# Minibinder changes against a Chryseobacterium AraC/XylS-type domain

The binder covered a largely hydrophobic surface, formed by several helices and their adjoining loops, on an HTH araC/xylS-type domain-containing protein from an unclassified Chryseobacterium. Its long second helix lay across this surface, while its first helix met one edge.

Target sequence: MSKEIGTDYQLIAAIQKHILQHKGTVSSKDLENFSGYSERHLERKFEDYLGISPKKYTNIIRLHYFLSLMNQGISKENLTTLSYRAGYSDQSHLIREFKKNIGLTPKQYVKTENKMAVNFIEL

Starting binder: MARRTKRVRFSDGSTFELDSRERPKEIRRRFYREQARLPLDPAVGFRREFQLLLAILQFFLELNQ

This is the structural model for those sequences.
Amino acid sequence: MSKEIGTDYQLIAAIQKHILQHKGTVSSKDLENFSGYSERHLERKFEDYLGISPKKYTNIIRLHYFLSLMNQGISKENLTTLSYRAGYSDQSHLIREFKKNIGLTPKQYVKTENKMAVNFIEL
Amino acid sequence: MARRTKRVRFSDGSTFELDSRERPKEIRRRFYREQARLPLDPAVGFRREFQLLLAILQFFLELNQ
């Protein structure tokens, strides 16, 4: 769509909703095409209005989607399959992002979550 | 300028106050300072951050209606 999106908050809300709908599996090119704005423009607006970059927000969403898959027990499949379902290139990619953001590996997380909280992603 | 506030309740039961006189960036900075002092499980801290981002956006969208 080539239409200019309205106010800055409406732009950020539209982009955030788009990222959520795709479970964080979007590229900078996808966001440029969706919004009609450059990556640099979007980075500035996201930083001003949310305090983080679109890329970091996207990574957070993808990781939360992975957590929801893992916590729900939907699949008894191994970590590799869950990684692909959540949009990671491979298990190593997931483990690096999981540890960077949470400070634990997925295996360590599962052991500490024997008192696990309810799934927090209801989009 | 009319001040509005909203209490966000996180899934771990803790709360945090949003204040319309702060910009989203300032709200996030205050959030991280306060969270750094809490003895949180790392996964809880990560989920609180995500829930805060959604709450900030919703709060300011409602203010502009």

Nothing was measured in a laboratory: structures were predicted, and each outcome was judged by the model's score for the interface.

## P24E/L54K

Binder Pro24, in the first helix, rested on target Tyr49, and Leu54, in the second, lay against target Gln16. Making both charged was predicted to weaken binding. The model could not place this candidate reliably, perhaps because charges suited these packing sites poorly.

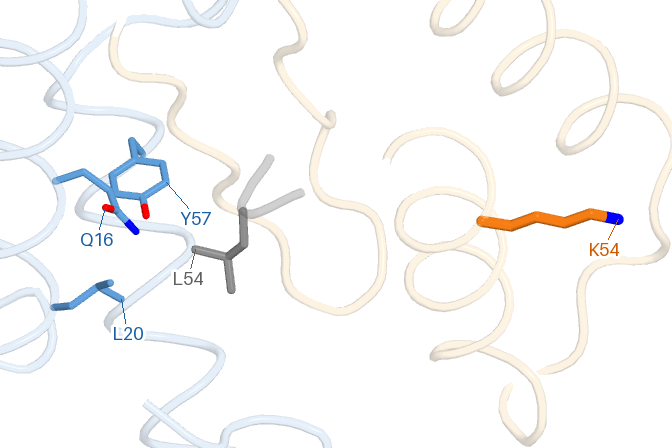
L54K is overlaid on the earlier pose, with the old side chain gray, the new one orange, and target Gln16, Leu20 and Tyr57 blue. Throughout, dashed lines are the polar contacts of just the one model drawn; the discussion ignores those that don't recur across predictions.

## L63V/N64H

Near the binder's C-terminus, Leu63 made no stable contact and Asn64 only grazed target Tyr9. The candidate was superior by the score and became the working design. His64 packed against target Ile5, Gly6 and Tyr9 while Val63 stayed free, so the new ring was the likelier contributor.

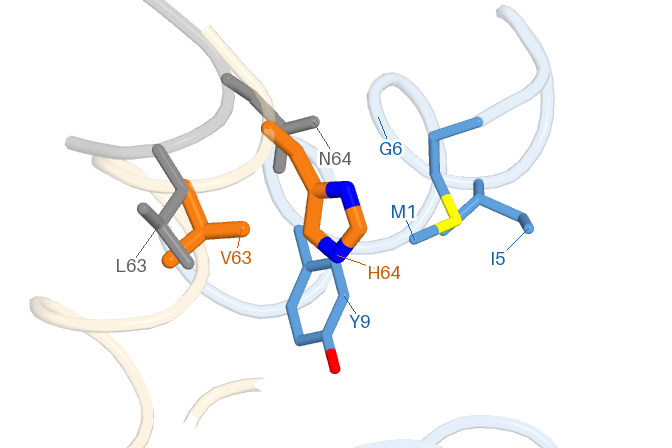
N64H and L63V are shown with target Met1, Ile5, Gly6 and Tyr9.

## F50L/L57R

In the second helix, Phe50 covered target Ile60, Ile61, His64 and Ile121, and Leu57 met target Ile12, Ala13, Gln16 and Leu50. Predicted binding weakened with these changes. No dependable pose emerged; shrinking one hydrophobic side chain and charging another probably disrupted the packing.

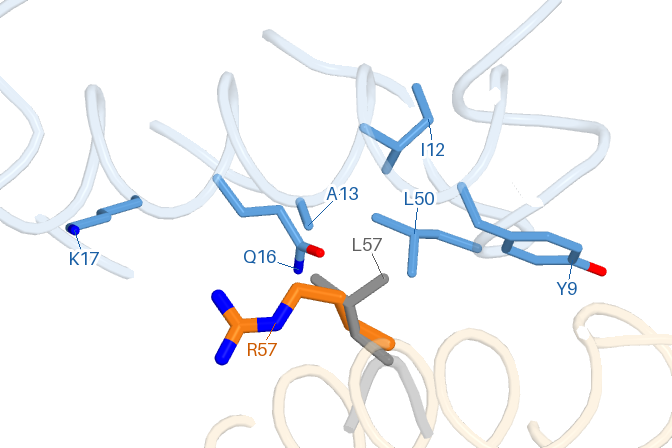
L57R appears among target Ile12, Ala13, Gln16 and Leu50.

## P24F/R47W

Aromatic rings replaced Pro24, which touched target Tyr49 and Leu50, and second-helix Arg47, which leaned on target Phe120. The result was inferior by the score. Its placement was uncertain, and either ring may have been too bulky.

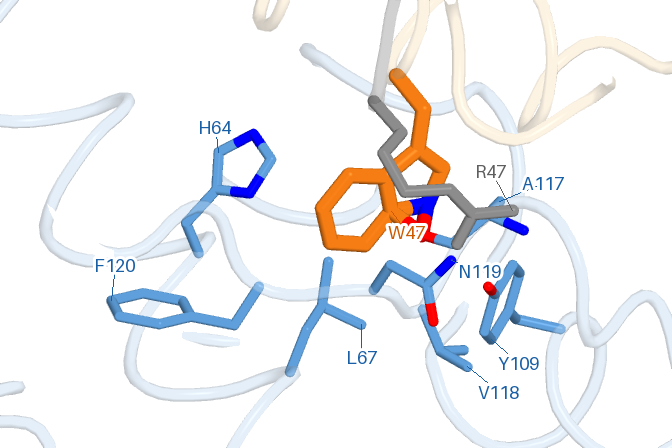
R47W is drawn with target His64, Leu67, Tyr109 and Phe120.

## P24R/L53Y

This candidate changed Pro24, beside target Tyr49 and Leu50, and Leu53, which sat mid-helix on target Ile52 and Tyr57. It was predicted to weaken binding greatly. The model found no convincing arrangement. Losing proline's rigidity or burying tyrosine's hydroxyl could have been responsible.

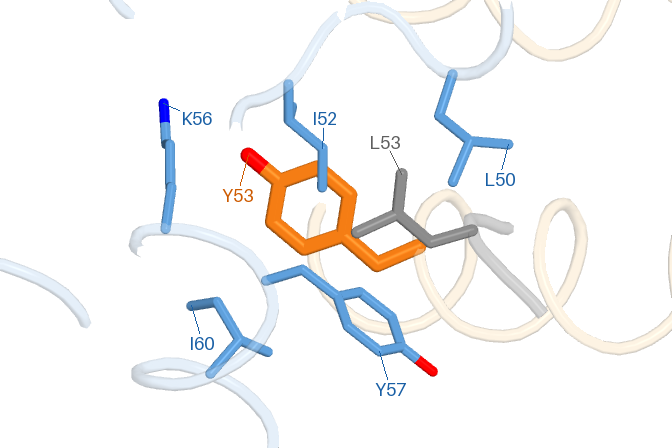
L53Y is shown beside target Leu50, Ile52, Tyr57 and Ile60.

## K6A/P42R

Lys6, in the binder's first strand, had no lasting target contact, while Pro42, at the start of the second helix, touched target Ile102 and Leu104. The pair was predicted to strengthen binding greatly and joined the working design.

Arg42 still packed against target Ile102 and added a hydrogen bond to the backbone of target Lys100; Ala6 remained outside the interface. Binder Lys25 and Arg28 gained hydrogen bonds to the target backbone at Tyr49 and Leu50, respectively, although Lys25 lost its salt bridge with target Glu47. The added bonds plausibly anchored both helices, but neither change was tested alone.

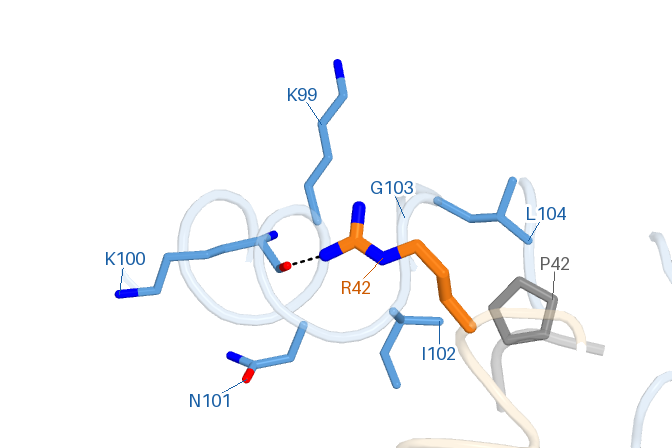
P42R appears alongside the target segment from Lys99 to Leu104.

## F46L/F50K

Binder Phe46 nestled among target Ile60, Leu63, His64, Leu67, Asn101 and Ile102. One turn along, Phe50 met target Ile60, Ile61, His64 and Phe120. Replacing both proved far inferior by the score. No reliable pose remained, probably because the rings had formed the interface's hydrophobic center.

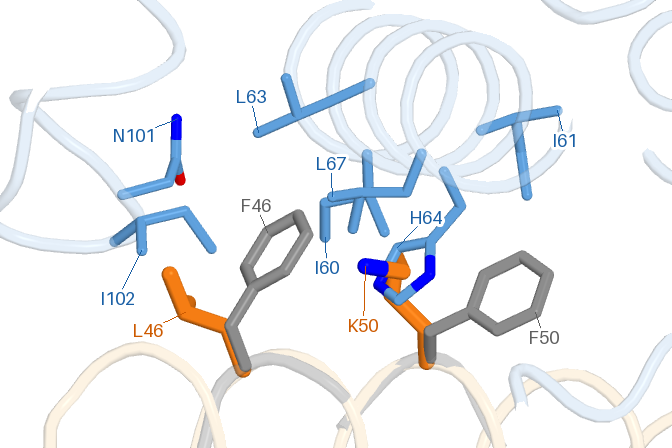
F46L and F50K are overlaid on the earlier pose near target Ile60, Ile61, His64 and Ile102.

## R28K/F50L

First-helix Arg28 hydrogen-bonded to the target backbone at Leu50 and Gly51 and lay against target Leu50 and Ile52. Phe50 covered the patch around target Ile61. Though conservative, the changes sharply weakened predicted binding. The complex was poorly defined; lysine may not have reproduced arginine's paired bonds, nor leucine the ring's breadth.

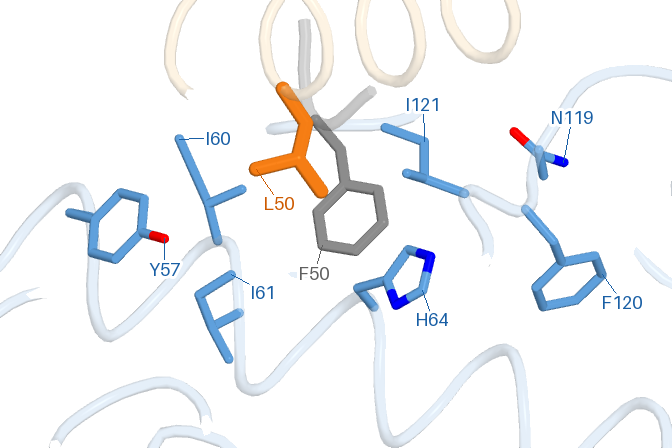
F50L is drawn with target Ile60, Ile61, His64 and Phe120.

## R28G/R42P

Both binder arginines bonded to the target backbone, Arg28 at Leu50 and Gly51 and Arg42 at Lys100. Without them, the candidate was far inferior by the score. It could not be positioned with confidence, consistent with losing those anchors, though glycine may also have loosened the first helix.

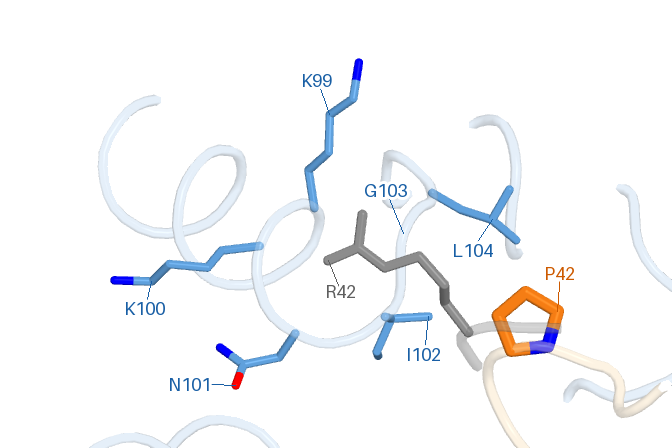
R42P is shown near target Lys100, Ile102 and Leu104.

## Q51G/F60M

In the second helix, Gln51 had no steady partner and Phe60 brushed target Tyr9 and Tyr49. A large loss of predicted binding followed. Met60 packed against target Tyr9, Gly51 grazed target Ile121, and binder Arg9 gained a salt bridge with target Glu122. These contacts did not explain the loss; glycine may have destabilized the helix.

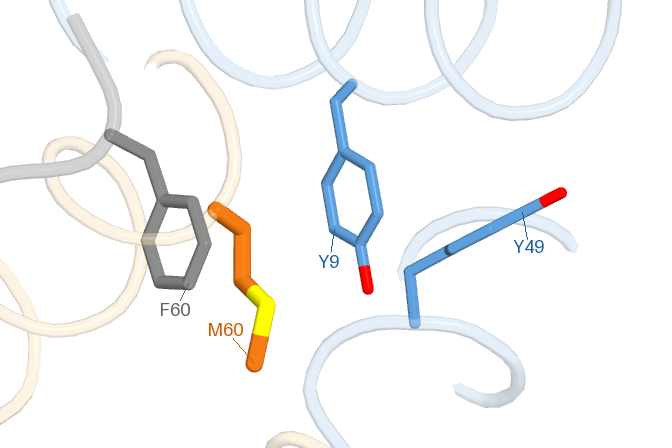
F60M appears with target Tyr9 and Tyr49.

## P24V/L61Y

Pro24 lay on target Tyr49, and Leu61, late in the second helix, on target Lys17. By the score, this candidate was far inferior. The model settled on no trustworthy pose. Every candidate lacking Pro24 had lost ground, suggesting that proline mattered there, although another change always accompanied its removal.

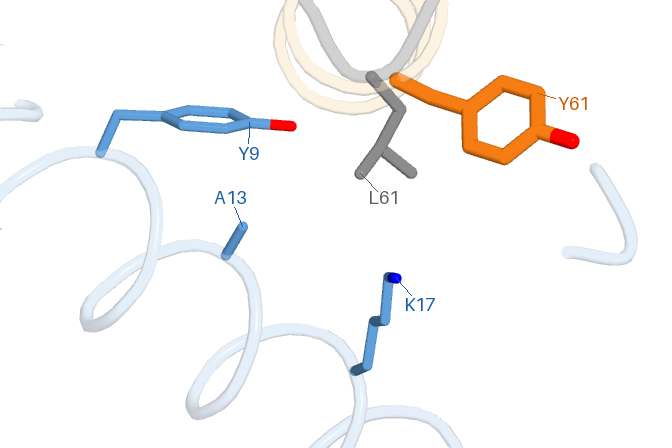
L61Y is overlaid on the earlier pose beside target Tyr9, Ala13 and Lys17.

## R47F/F50H

Arg47 now hydrogen-bonded to target Tyr109 and touched target Met116, while Phe50 met target Ile60, Ile61, His64 and Phe120. The changes were predicted to weaken binding substantially. In a shifted pose, Phe47 reached target His64, Leu67 and Phe120, and His50 kept the old partners except Phe120. Binder Arg28 lost its packing. Histidine's polarity or the bulk at position 47 may have displaced the binder.

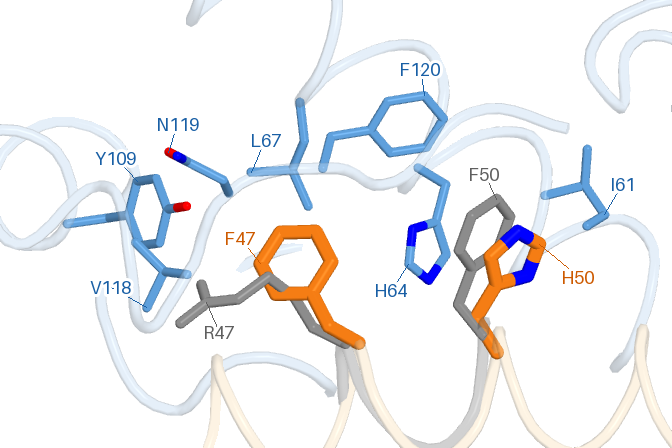
F50H and R47F are shown with target Ile61, His64, Leu67 and Phe120.

## R9S/E49R

Arg9, in the first strand, lacked a stable contact, and second-helix Glu49 skimmed target Lys56 and Ile60. This pair was much inferior by the score. Ser9 stayed unengaged, Arg49 scarcely reached target Asn101, and binder Lys25 lost its backbone bond to target Tyr49. A positive charge near target Lys56 may have been unfavorable.

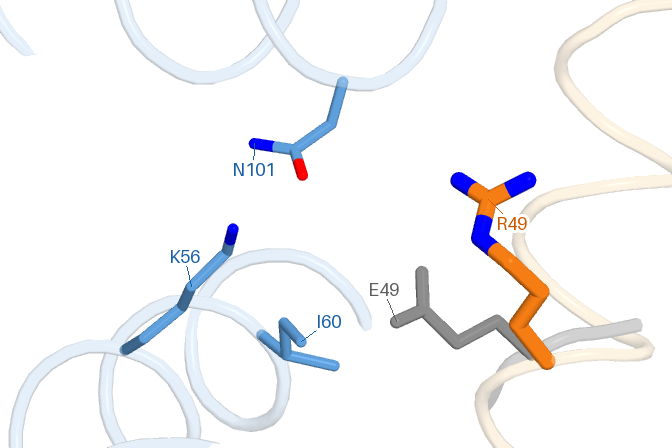
E49R is drawn with target Lys56, Ile60 and Asn101.

## F46W/A55P

Phe46 filled the pocket around target Leu63, His64 and Ile102; Ala55, on the same helix, had no regular partner. Predicted binding fell steeply. The binder shifted, leaving Trp46 against target Lys100 and Pro55 against target Asn119, and binder Arg42 lost its hydrogen bond. Tryptophan may have outgrown the pocket, and proline may have bent the helix.

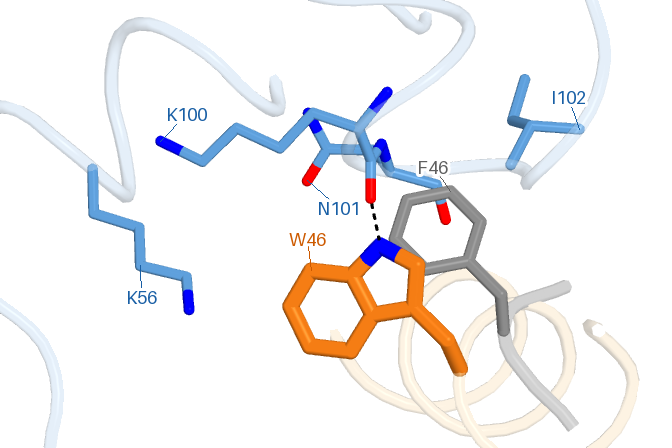
F46W is shown with the old binder overlaid on the new pose, near target Lys100, Asn101 and Ile102.

## R47L/Q51E

Arg47 bonded to target Tyr109 and rested on target Met116, whereas Gln51 made no persistent contact. The changes were predicted to strengthen binding and entered the working design. Leu47 packed against target Met116 and Val118, binder Val44 also reached Met116, and Glu51 stayed free. A compact aliphatic side chain probably suited this hydrophobic loop, though Glu51 could have helped indirectly.

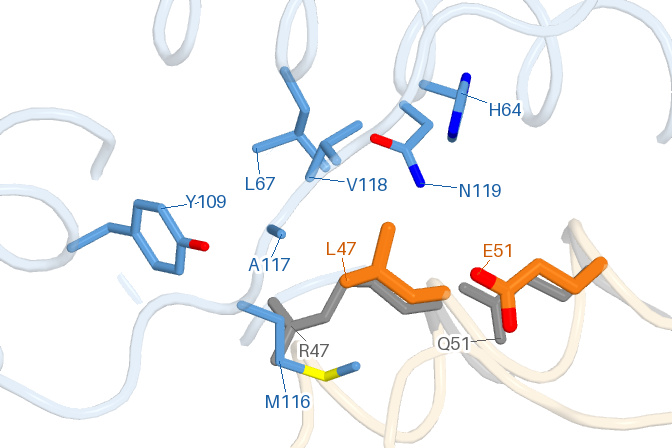
R47L and Q51E appear with target Tyr109, Met116 and Val118.

## L53F/L61Y

Leu53 touched target Leu50, Ile52, Tyr57 and Ile60, and Leu61 met target Lys17. The candidate was comparable by the score, so the working design stood. Phe53 kept target Ile52 and Tyr57, while Tyr61 lightly touched target Tyr9 and Lys17. Both rings seemed tolerated, which pointed toward P24V as the problem in P24V/L61Y.

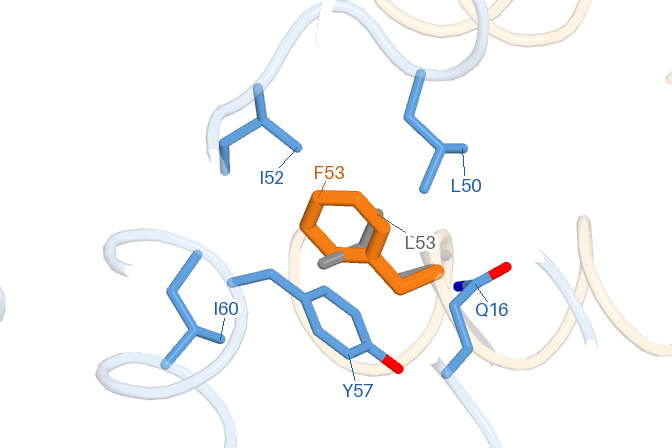
L53F is shown among target Leu50, Ile52, Tyr57 and Ile60.

## The design carrying K6A/P42R/R47L/Q51E/L63V/N64H

The best design came from the R47L/Q51E candidate. It was far superior to the start by the score, and its interface was confidently predicted.

Final binder: MARRTARVRFSDGSTFELDSRERPKEIRRRFYREQARLPLDRAVGFLREFELLLAILQFFLEVHQ

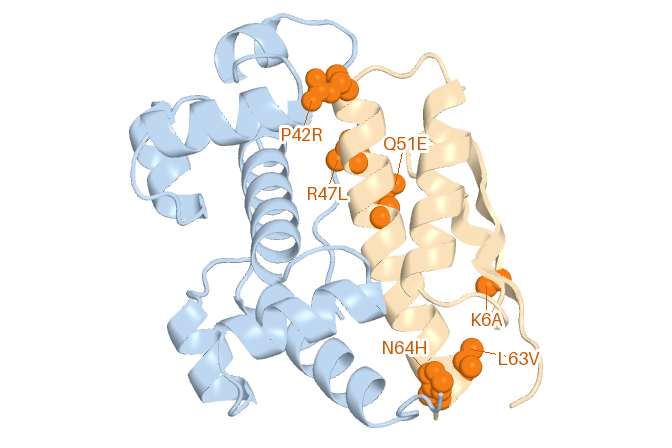
The final complex is shown with the target pale blue, the binder pale orange and the changed side chains as orange spheres.

## What the predictions favored

The predictions favored a hydrophobic face along the binder's second helix. Phe46 and Phe50 formed its center around target Ile60 and His64, leucines at 53, 54 and 57 extended it, and Leu47 met the target's Met116 loop. At the edges, they favored binder Arg28 and Arg42 for hydrogen bonds to the target backbone, Pro24 against target Tyr49, and His64 against target Tyr9. Binder positions 53 and 61 tolerated phenylalanine and tyrosine, respectively.

Because changes came in pairs, these preferences remained inferences. The predictions argued against resizing the central phenylalanines, putting charges on the hydrophobic face, replacing Pro24 or Arg28, reversing Glu49's charge, and placing glycine or proline in the middle of the long helix.